Fitting an antibody to an OsmC family protein

A tyrosine on a helix of the target, an OsmC family protein from Nakamurella, sits among histidines and arginines where an antibody Fv meets its surface. The ring offers a flat face for packing and a hydroxyl for hydrogen bonding. All structures and changes in binding described here are computed, not measured.

Target sequence: MADPRHPRPVDPLDPVADTGRVRVDRTGPGRYAAGNGRATAIPIGLAGSAGAYSPTELLRIALAGCVGLSADHVVSRRLGGESEVSIAVTGDHDPVERRFTRLASTMTLDLSGLDPQAQEQLRAVVTRAVHRYCTVGRTLEHATPVPLAVVGSA

Starting antibody: VH: EVQLLESGGGLVQPGGSLRLSCAASGFTFSYTTMSWVRQAPGKGLEWVSAIDFLEGETYYADSVKGRFTISRDNSKNTLYLQMNSLRAEDTAVYYCAKFDWAEIEDTFWGQGTLVTVSS VL: DIVMTQSPDSLAVSLGERATINCKSSQSLLDTVLNENDLAWYQQKPGQPPKLLIYWASDRLSGVPDRFSGSGSGTDFTLTISSLQAEDVAVYYCQQFYSTTVTFGQGTKVEIK

Folding the sequences together gives this model.
């Protein structure tokens, strides 16, 4: 069943490319709201702001979500679609260069229902799935140009 | 059990168009990379196109790029191949296949549908 | 695109004898992060879709007889049938899935001599 806040397209020939535009609009001093036209807006603020995520938190959240979604099918096949899955992302930050030098993901699963061979197989297939499918992770591991253009609205 | 049922094949004139469908069941279609592979009569296998599940990226063999469009409808568990500007060399059995770069052992092929391009 | 070249194009082997099929890729299929070769072998009998035999160059799919084995790494790969049986008469294809644009070898027809 499609999420009523995020309905799936009904046209079989209407491609939904995840390379489309997202936008962030200012809602006040130091506060922005992000949207994609489909989901609840995400509040963005300075680090530590109440009720908002910082940009570097959203970067880590994007990686964590991509890790989870990239392996979701292989986890569901082995542990069921209702199994608990948690992904944590930590980063090493270089304040001089103002960037993360390392982002590490940890996926936590309940493996107690699997024998040791099945546990090892699940770890291997999750690792392959993330390596093969995670666009966010692959983008972070390669230099990606991020040009900025400043234009007037009128 | 996994099932892939291709349909939409037939006889078409050069320059014409045809849309193939592949009805899928027995697996989580929305989280599966899908592909089309073809085989001309008496010839080997030629991979045609694929569409991934995560970002909806599409991939095409050079021989069909610009003429064929792969798409999917996850709500109907159906894969499509729109074939335009058809040529005699596109004559082949077209197989639908589920394919997963992370779990290649789970690959499964349909029975195929015949496309014949002739005047 | 990665070009896959098989040799020979056809092979006639006596029942019970060894059949050897070679596959060469135009570039390495070794994924150095996973340390895996992205190479598969398929068997196709007349009127049937292809069936997967070997994946990751050397891993045999469940239910495939032990007489089938795969070997090789990088650019050079081999499928071996240690003792050819009548039911092994088929066309065999190697496939690379290293690239997002998958390609097959041209096929090797195996017959009983």
């Amino acid at each position: 069943m499609a999420d009523p806040r995020h309905p799936r397209p009904v046209d079989p020939l209407d491609p939904v490319a995840d390379t489309g535009r997202v936008r962030v609009d200012r809602t006040g001093p130091g506060r922005y709201a992000a949207g994609n036209g489909r989901a609840t807006a995400i509040p963005i603020g300075l680090a530590g702001s109440a009720g908002a995520y910082s940009p570097t938190e959203l970067l880590r959240i994007a990686l964590a979500g991509c890790v989870g979604l990239s392996a979701d099918h292989v986890v569901s096949r082995r542990l069921g679609g209702e199994s608990e899955v948690s992904i944590a992302v930590t980063g090493d930050h270089d304040p001089v260069e103002r960037r993360f030098t390392r982002l590490a993901s940890t996926m936590t699963l309940d493996l107690s229902g699997l024998d040791p061979q099945a546990q090892e197989q699940l770890r291997a297939v999750v690792t392959r799935a993330v390596h093969r499918y995670c666009t966010v992770g692959r983008t972070l591991e390669h230099a990606t140009p991020v040009p900025l253009a400043v234009v007037g609205s009128a | 059990e996994v099932q892939l049922l291709e349909s939409g094949g037939g006889l078409v004139q050069p320059g014409g168009s045809l849309r193939l469908s592949c009805a899928a069941s027995g697996f989580t279609f929305s989280y599966t990379t899908m592909s089309w592979v073809r085989q001309a009569p008496g010839k080997g296998l030629e991979w045609v196109s694929a569409i991934d599940f995560l970002e909806g990226e599409t991939y095409y063999a050079d021989s069909v790029k610009g003429r064929f469009t792969i798409s999917r409808d996850n709500s109907k568990n159906t894969l499509y191949l729109q074939m335009n500007s058809l040529r005699a060399e596109d004559t082949a059995v077209y197989y639908c296949a589920k394919f997963d770069w992370a779990e290649i052992e789970d690959t499964f092929w349909g029975q195929g549908t015949l496309v014949t391009v002739s005047s | 695109d990665i070009v896959m070249t098989q040799s020979p194009d056809s092979l006639a082997v006596s029942l019970g004898e060894r059949a050897t099929i070679n596959c060469k890729s135009s570039q390495s299929l070794l994924d150095t992060v996973l340390n895996e070769n992205d190479l598969a072998w398929y068997q196709q009998k007349p009127g049937q879709p292809p069936k997967l035999l070997i994946y990751w160059a050397s891993d045999r799919l469940s239910g495939v007889p032990d007489r089938f084995s795969g070997s090789g790494s990088g650019t050079d790969f081999t499928l071996t049938i240690s003792s050819l049986q009548a039911e092994d008469v088929a066309v065999y294809y190697c496939q690379q899935f290293y690239s997002t644009t998958v390609t097959f070898g041209q096929g090797t027809k195996v017959e009983i001599k």

Antibody residues carry HC or LC for the heavy or light chain, and unprefixed residues belong to the target. Numbering is sequential along each chain.

That tyrosine is Y133. At the start, HC F53 and HC L54 of CDR-H2 and HC W101 of CDR-H3 lie against it, while HC D100 hydrogen-bonds to it and to H73. Acidic CDR-H3 residues pair with R77 and R78, and those of CDR-L1 with R128 and R132. Each mutant is built on the best design so far, the incumbent, and compared with it.

HC F53Y with HC E55P gives a poorer predicted binder. The new tyrosine keeps the ring contacts with H73 and Y133 and adds a hydrogen bond to the S70 backbone. Proline removes an acid from beside the like-charged D18, but gives up contact with D18 and T135. The antibody shifts, and HC L54 leaves S70. Proline may strain CDR-H2, though either edit could be responsible.

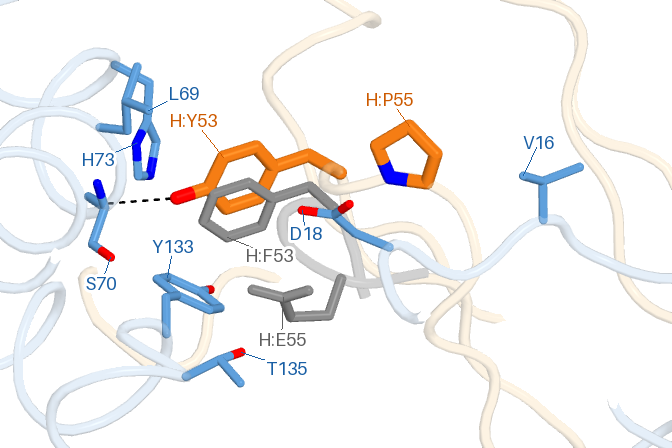
HC F53Y and HC E55P near D18, S70, H73, Y133 and T135, with old side chains gray, new ones orange and target residues blue. These views use one predicted model apiece and draw its polar contacts as dashes; some don't hold up in repeat predictions, and the text doesn't count them.

Combining HC D52F, HC W101Y, LC Y98F and LC S99T yields a better predicted binder, which becomes the incumbent. HC D52 has no stable partner, whereas phenylalanine there reaches Y133, plausibly helping to bury its ring. HC Y101 keeps the tryptophan's contacts with R132 and Y133. Neither new CDR-L3 residue holds the target, and HC L54 and HC D100 lose some packing. This mutant alone cannot divide the credit.

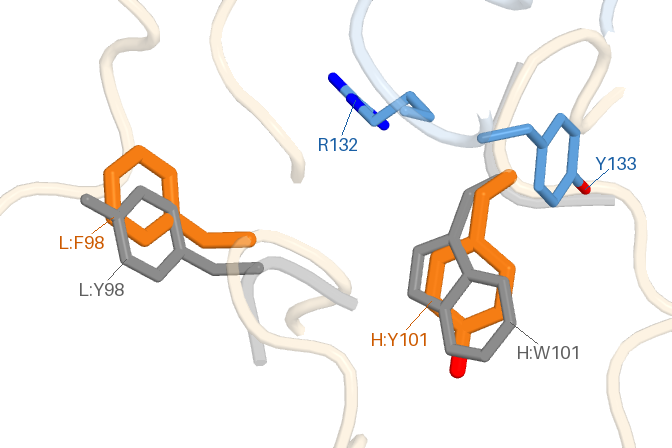
HC W101Y and LC Y98F beside R132 and Y133.

LC L34I leaves predicted binding about level, so the incumbent stays. This CDR-L1 side chain keeps R128 and trades H131 for T127. Elsewhere R128 loses its salt bridge to LC E36 and its contact with LC W56, while CDR-H3 gains contacts that may compensate.

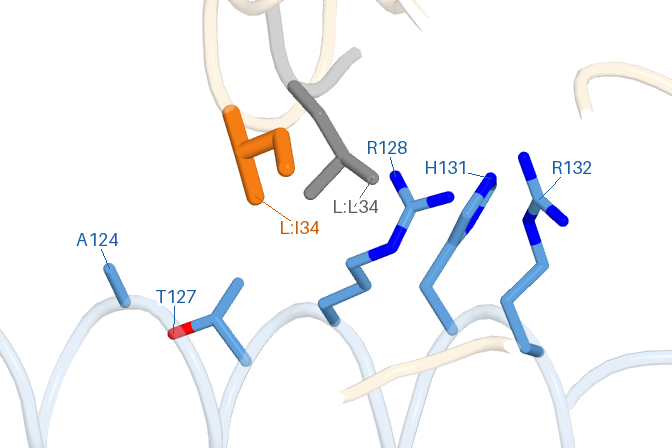
LC L34I among T127, R128 and H131.

The mutant carrying HC F99D, HC Y101N, HC E103S and LC L34S is a far poorer predicted binder. HC N101 still touches R132 but lets go of Y133. At HC 103, salt bridges to R77 and R78 and contact with V125 shrink to a hydrogen bond with R78. LC S34 swaps packing for a hydrogen bond to R128, and HC 99 loses a faint touch on Y133. Losing the ring at HC 101 and the charge at HC 103 is a likely cause, but neither is isolated.

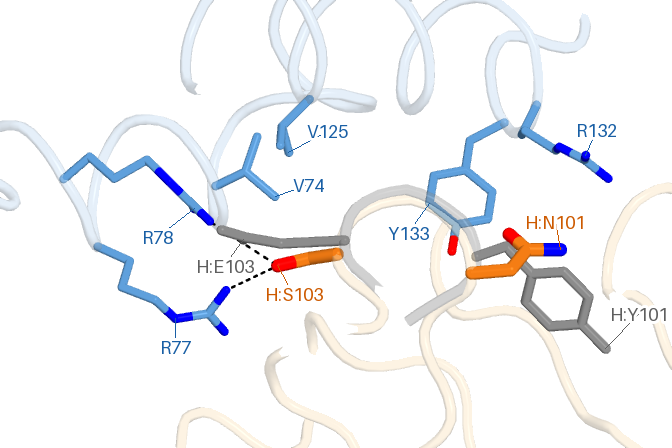
HC E103S and HC Y101N with R77, R78, R132 and Y133.

With LC L34M, the antibody is a comparable predicted binder, and leucine is retained. Methionine, like isoleucine, stays against R128 and exchanges H131 for T127, suggesting that this spot accepts several hydrophobic shapes.

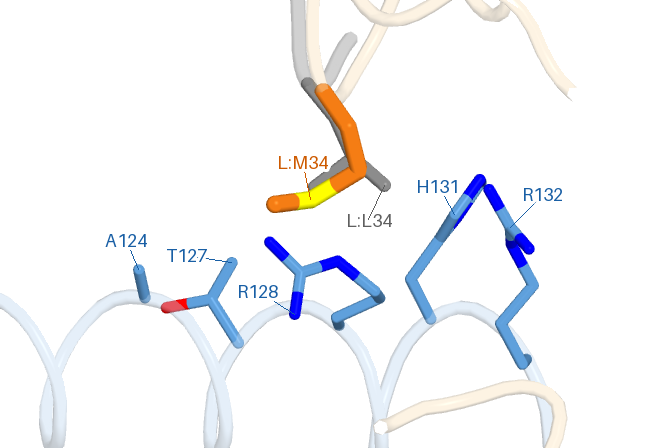
LC L34M near T127, R128 and H131.

HC D100E also makes little predicted difference and is not kept. The longer acid preserves the hydrogen bonds to H73 and Y133 and adds packing against Y133. Either length seems able to place the carboxylate.

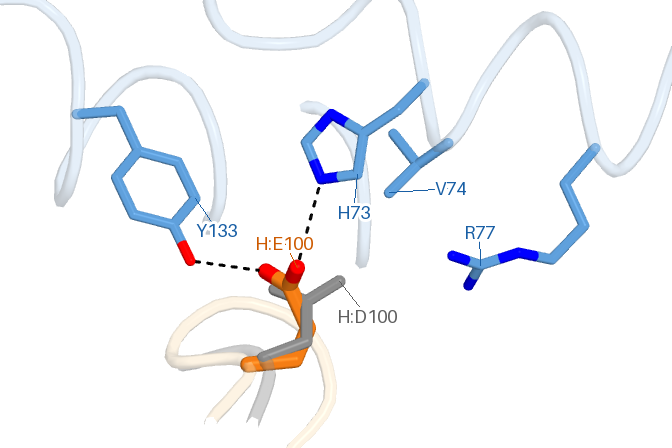
HC D100E with H73 and Y133.

Pairing HC Y31L with HC E103D produces a better predicted binder, and both edits carry forward. In CDR-H1, the tyrosine's contact with H73 gives way to leucine against D72. The shorter acid at HC 103 retains V125 and the bridges to R77 and R78, and now touches V74. HC E105 gains a bridge to R78, though HC Y101 loses its packing against R132. Aspartate may draw CDR-H3 closer to the basic patch, but the leucine could also account for the gain.

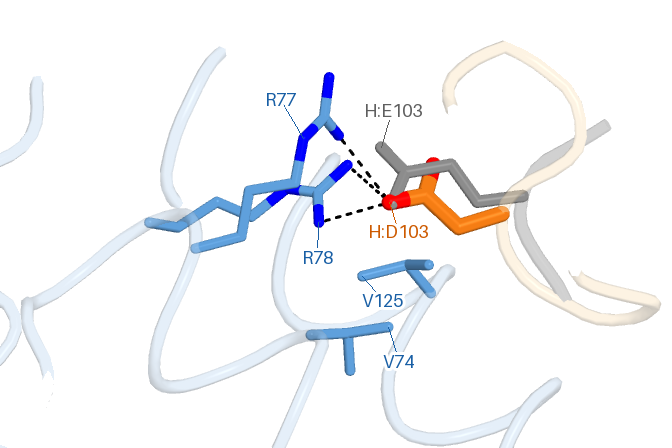
HC E103D among V74, R77, R78 and V125.

HC D106E plus LC D31W is about as good a predicted binder as the incumbent, which remains. Glutamate maintains the bridge to R77. Tryptophan surrenders a hydrogen bond to H131 and a bridge to R132, lying instead across T127, R128 and H131. Added packing may offset the lost polar contacts.

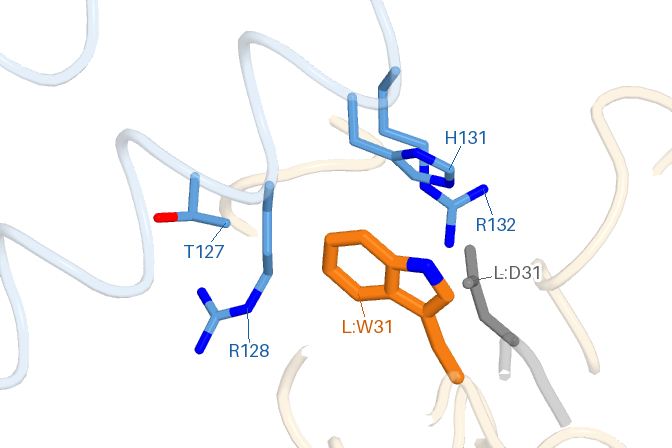
LC D31W beside T127, R128, H131 and R132.

HC Y101D makes a far poorer predicted binder. The tyrosine's steady contacts are backbone hydrogen bonds to R132 and Y133. Aspartate keeps the one to Y133, adds a further hydrogen bond there and forms a salt bridge with R132. These attractive contacts do not explain the loss. Perhaps the ring helps shape the loop, or stripping water from the acid costs more than the bridge repays.

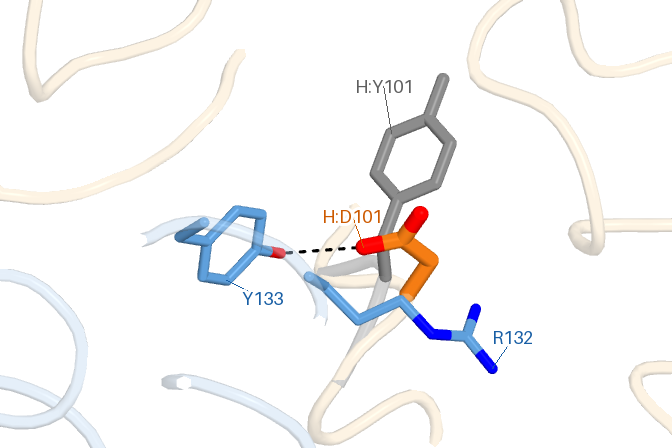
HC Y101D next to R132 and Y133.

Predicted binding is essentially unchanged by LC F97G, which is set aside. The CDR-L3 phenylalanine only grazes R132, while glycine makes a backbone hydrogen bond to it. This ring appears to contribute little directly.

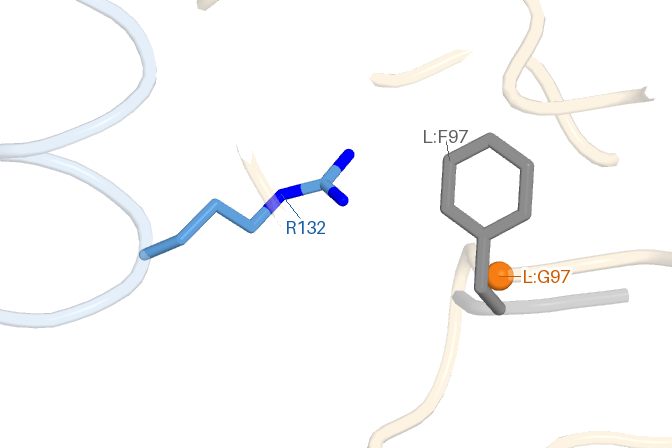
LC F97G beside R132.

A poorer predicted binder results from HC Y101R. The backbone hydrogen bonds survive, but arginine brings its positive charge up against R132. The antibody repositions, and HC F53 loses H73 while HC E105 loses R78. Repulsion may contribute, yet aspartate fares badly too, so the shared problem is probably the replacement of a neutral ring with a charged group.

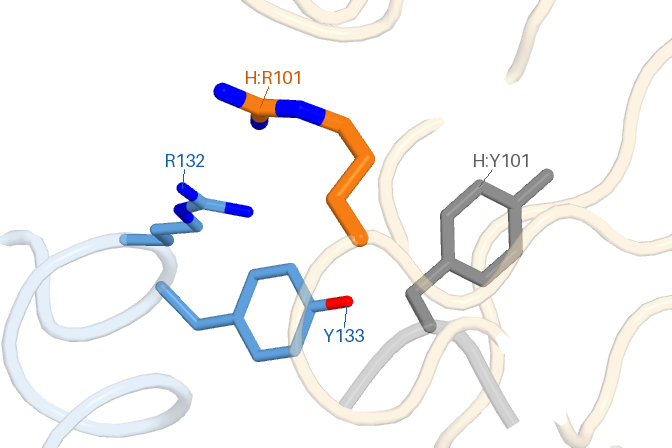
HC Y101R next to R132 and Y133.

HC F52D, which restores the starting residue, is a poorer predicted binder. Contact with Y133 vanishes, the aspartate finds no lasting partner, and the bridges from HC E105 to R78 and LC D31 to R132 disappear. Reversing just this edit from the earlier group shows that the phenylalanine itself helps in the model.

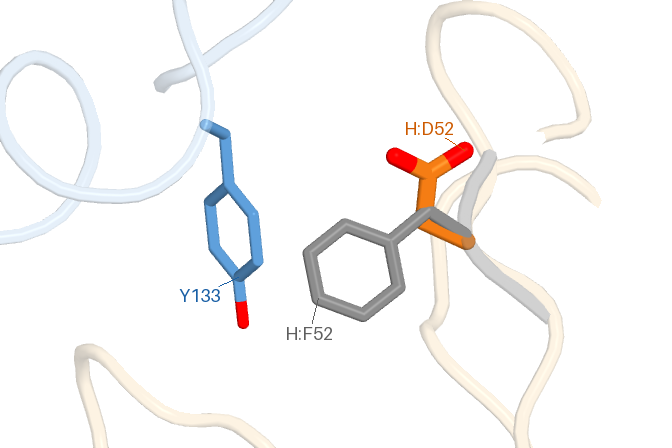
HC F52D beside Y133.

The HC A102I mutant comes out a poorer predicted binder. Alanine nestles against R128 and A129, with a backbone hydrogen bond to R128. Isoleucine also reaches V74, V125, R132 and Y133, but that bond is lost, the antibody moves and HC D103 parts from V74. The branched side chain probably crowds a tight space, so touching more residues need not mean fitting better.

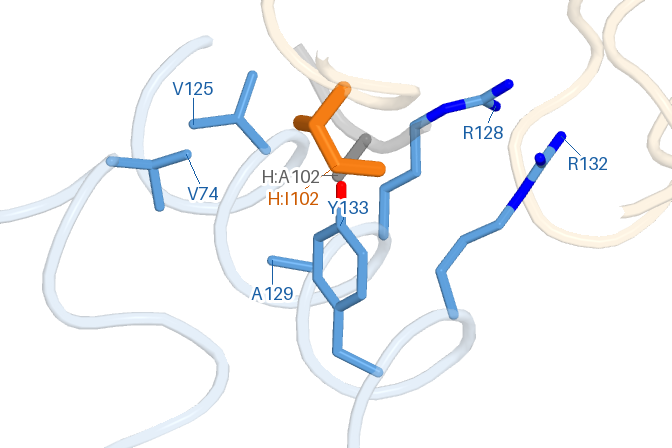
HC A102I among V74, V125, R128, A129, R132 and Y133.

Together, LC L34W and LC W56E give a similar predicted binder, and neither is adopted. LC W34 keeps H131 and trades R128 for T127. In CDR-L2, glutamate only brushes R128, where tryptophan rested against it. An acid near an arginine does not guarantee a salt bridge.

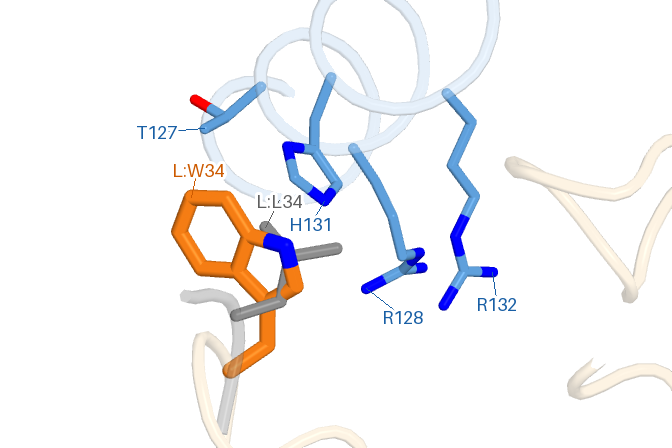
LC L34W with T127, R128 and H131.

HC L54M delivers a better predicted binder and is kept. In the incumbent, leucine touches L69 and C134. Methionine keeps L69, leaves C134 and reaches C66, S70 and Y133. Its flexible, unbranched chain likely follows the surface between these helices more closely.

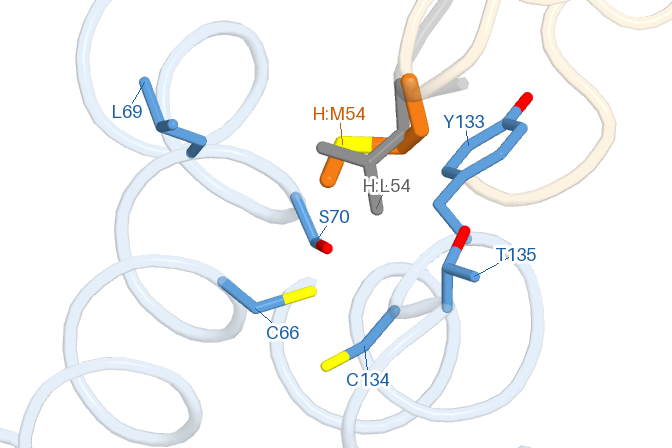
HC L54M among C66, L69, S70, Y133 and C134.

The best design overall carries HC Y31L, HC D52F, HC L54M, HC W101Y, HC E103D, LC Y98F and LC S99T. It is a far better predicted binder than the start, with a confidently modelled interface.

Final antibody: VH: EVQLLESGGGLVQPGGSLRLSCAASGFTFSLTTMSWVRQAPGKGLEWVSAIFFMEGETYYADSVKGRFTISRDNSKNTLYLQMNSLRAEDTAVYYCAKFDYADIEDTFWGQGTLVTVSS VL: DIVMTQSPDSLAVSLGERATINCKSSQSLLDTVLNENDLAWYQQKPGQPPKLLIYWASDRLSGVPDRFSGSGSGTDFTLTISSLQAEDVAVYYCQQFFTTTVTFGQGTKVEIK

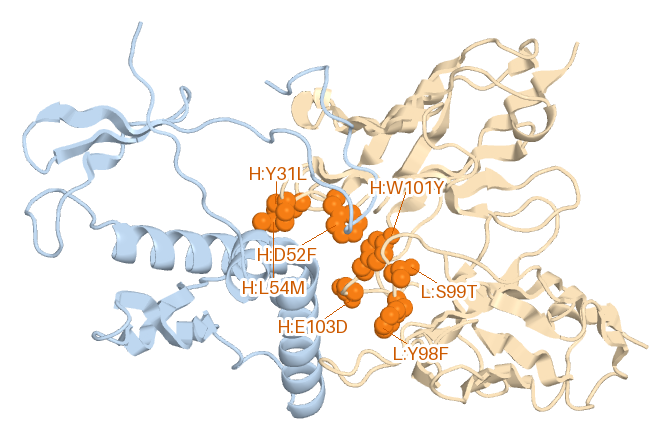
The final complex, with the target pale blue, the antibody pale orange and side chains that differ from the start as orange spheres.

Against this target, the predictions favor a heavy chain that surrounds Y133: phenylalanine at HC 52 alongside the ring at HC 53, methionine at HC 54, and an acid of either length at HC 100 linking Y133 to H73. They favor a neutral aromatic at HC 101 and a small residue at HC 102. Acids at HC 103, HC 105 and HC 106 meet R77 and R78, with aspartate at HC 103 supported only in company with leucine at HC 31. The light chain supplies acids and hydrophobic cover around R128, H131 and R132, and tolerates more variety, particularly among nonpolar residues at LC 34. The changes to avoid are a charge of either sign at HC 101, bulk at HC 102, aspartate at HC 52, the pairing of HC F53Y with HC E55P, and probably removal of the acid at HC 103.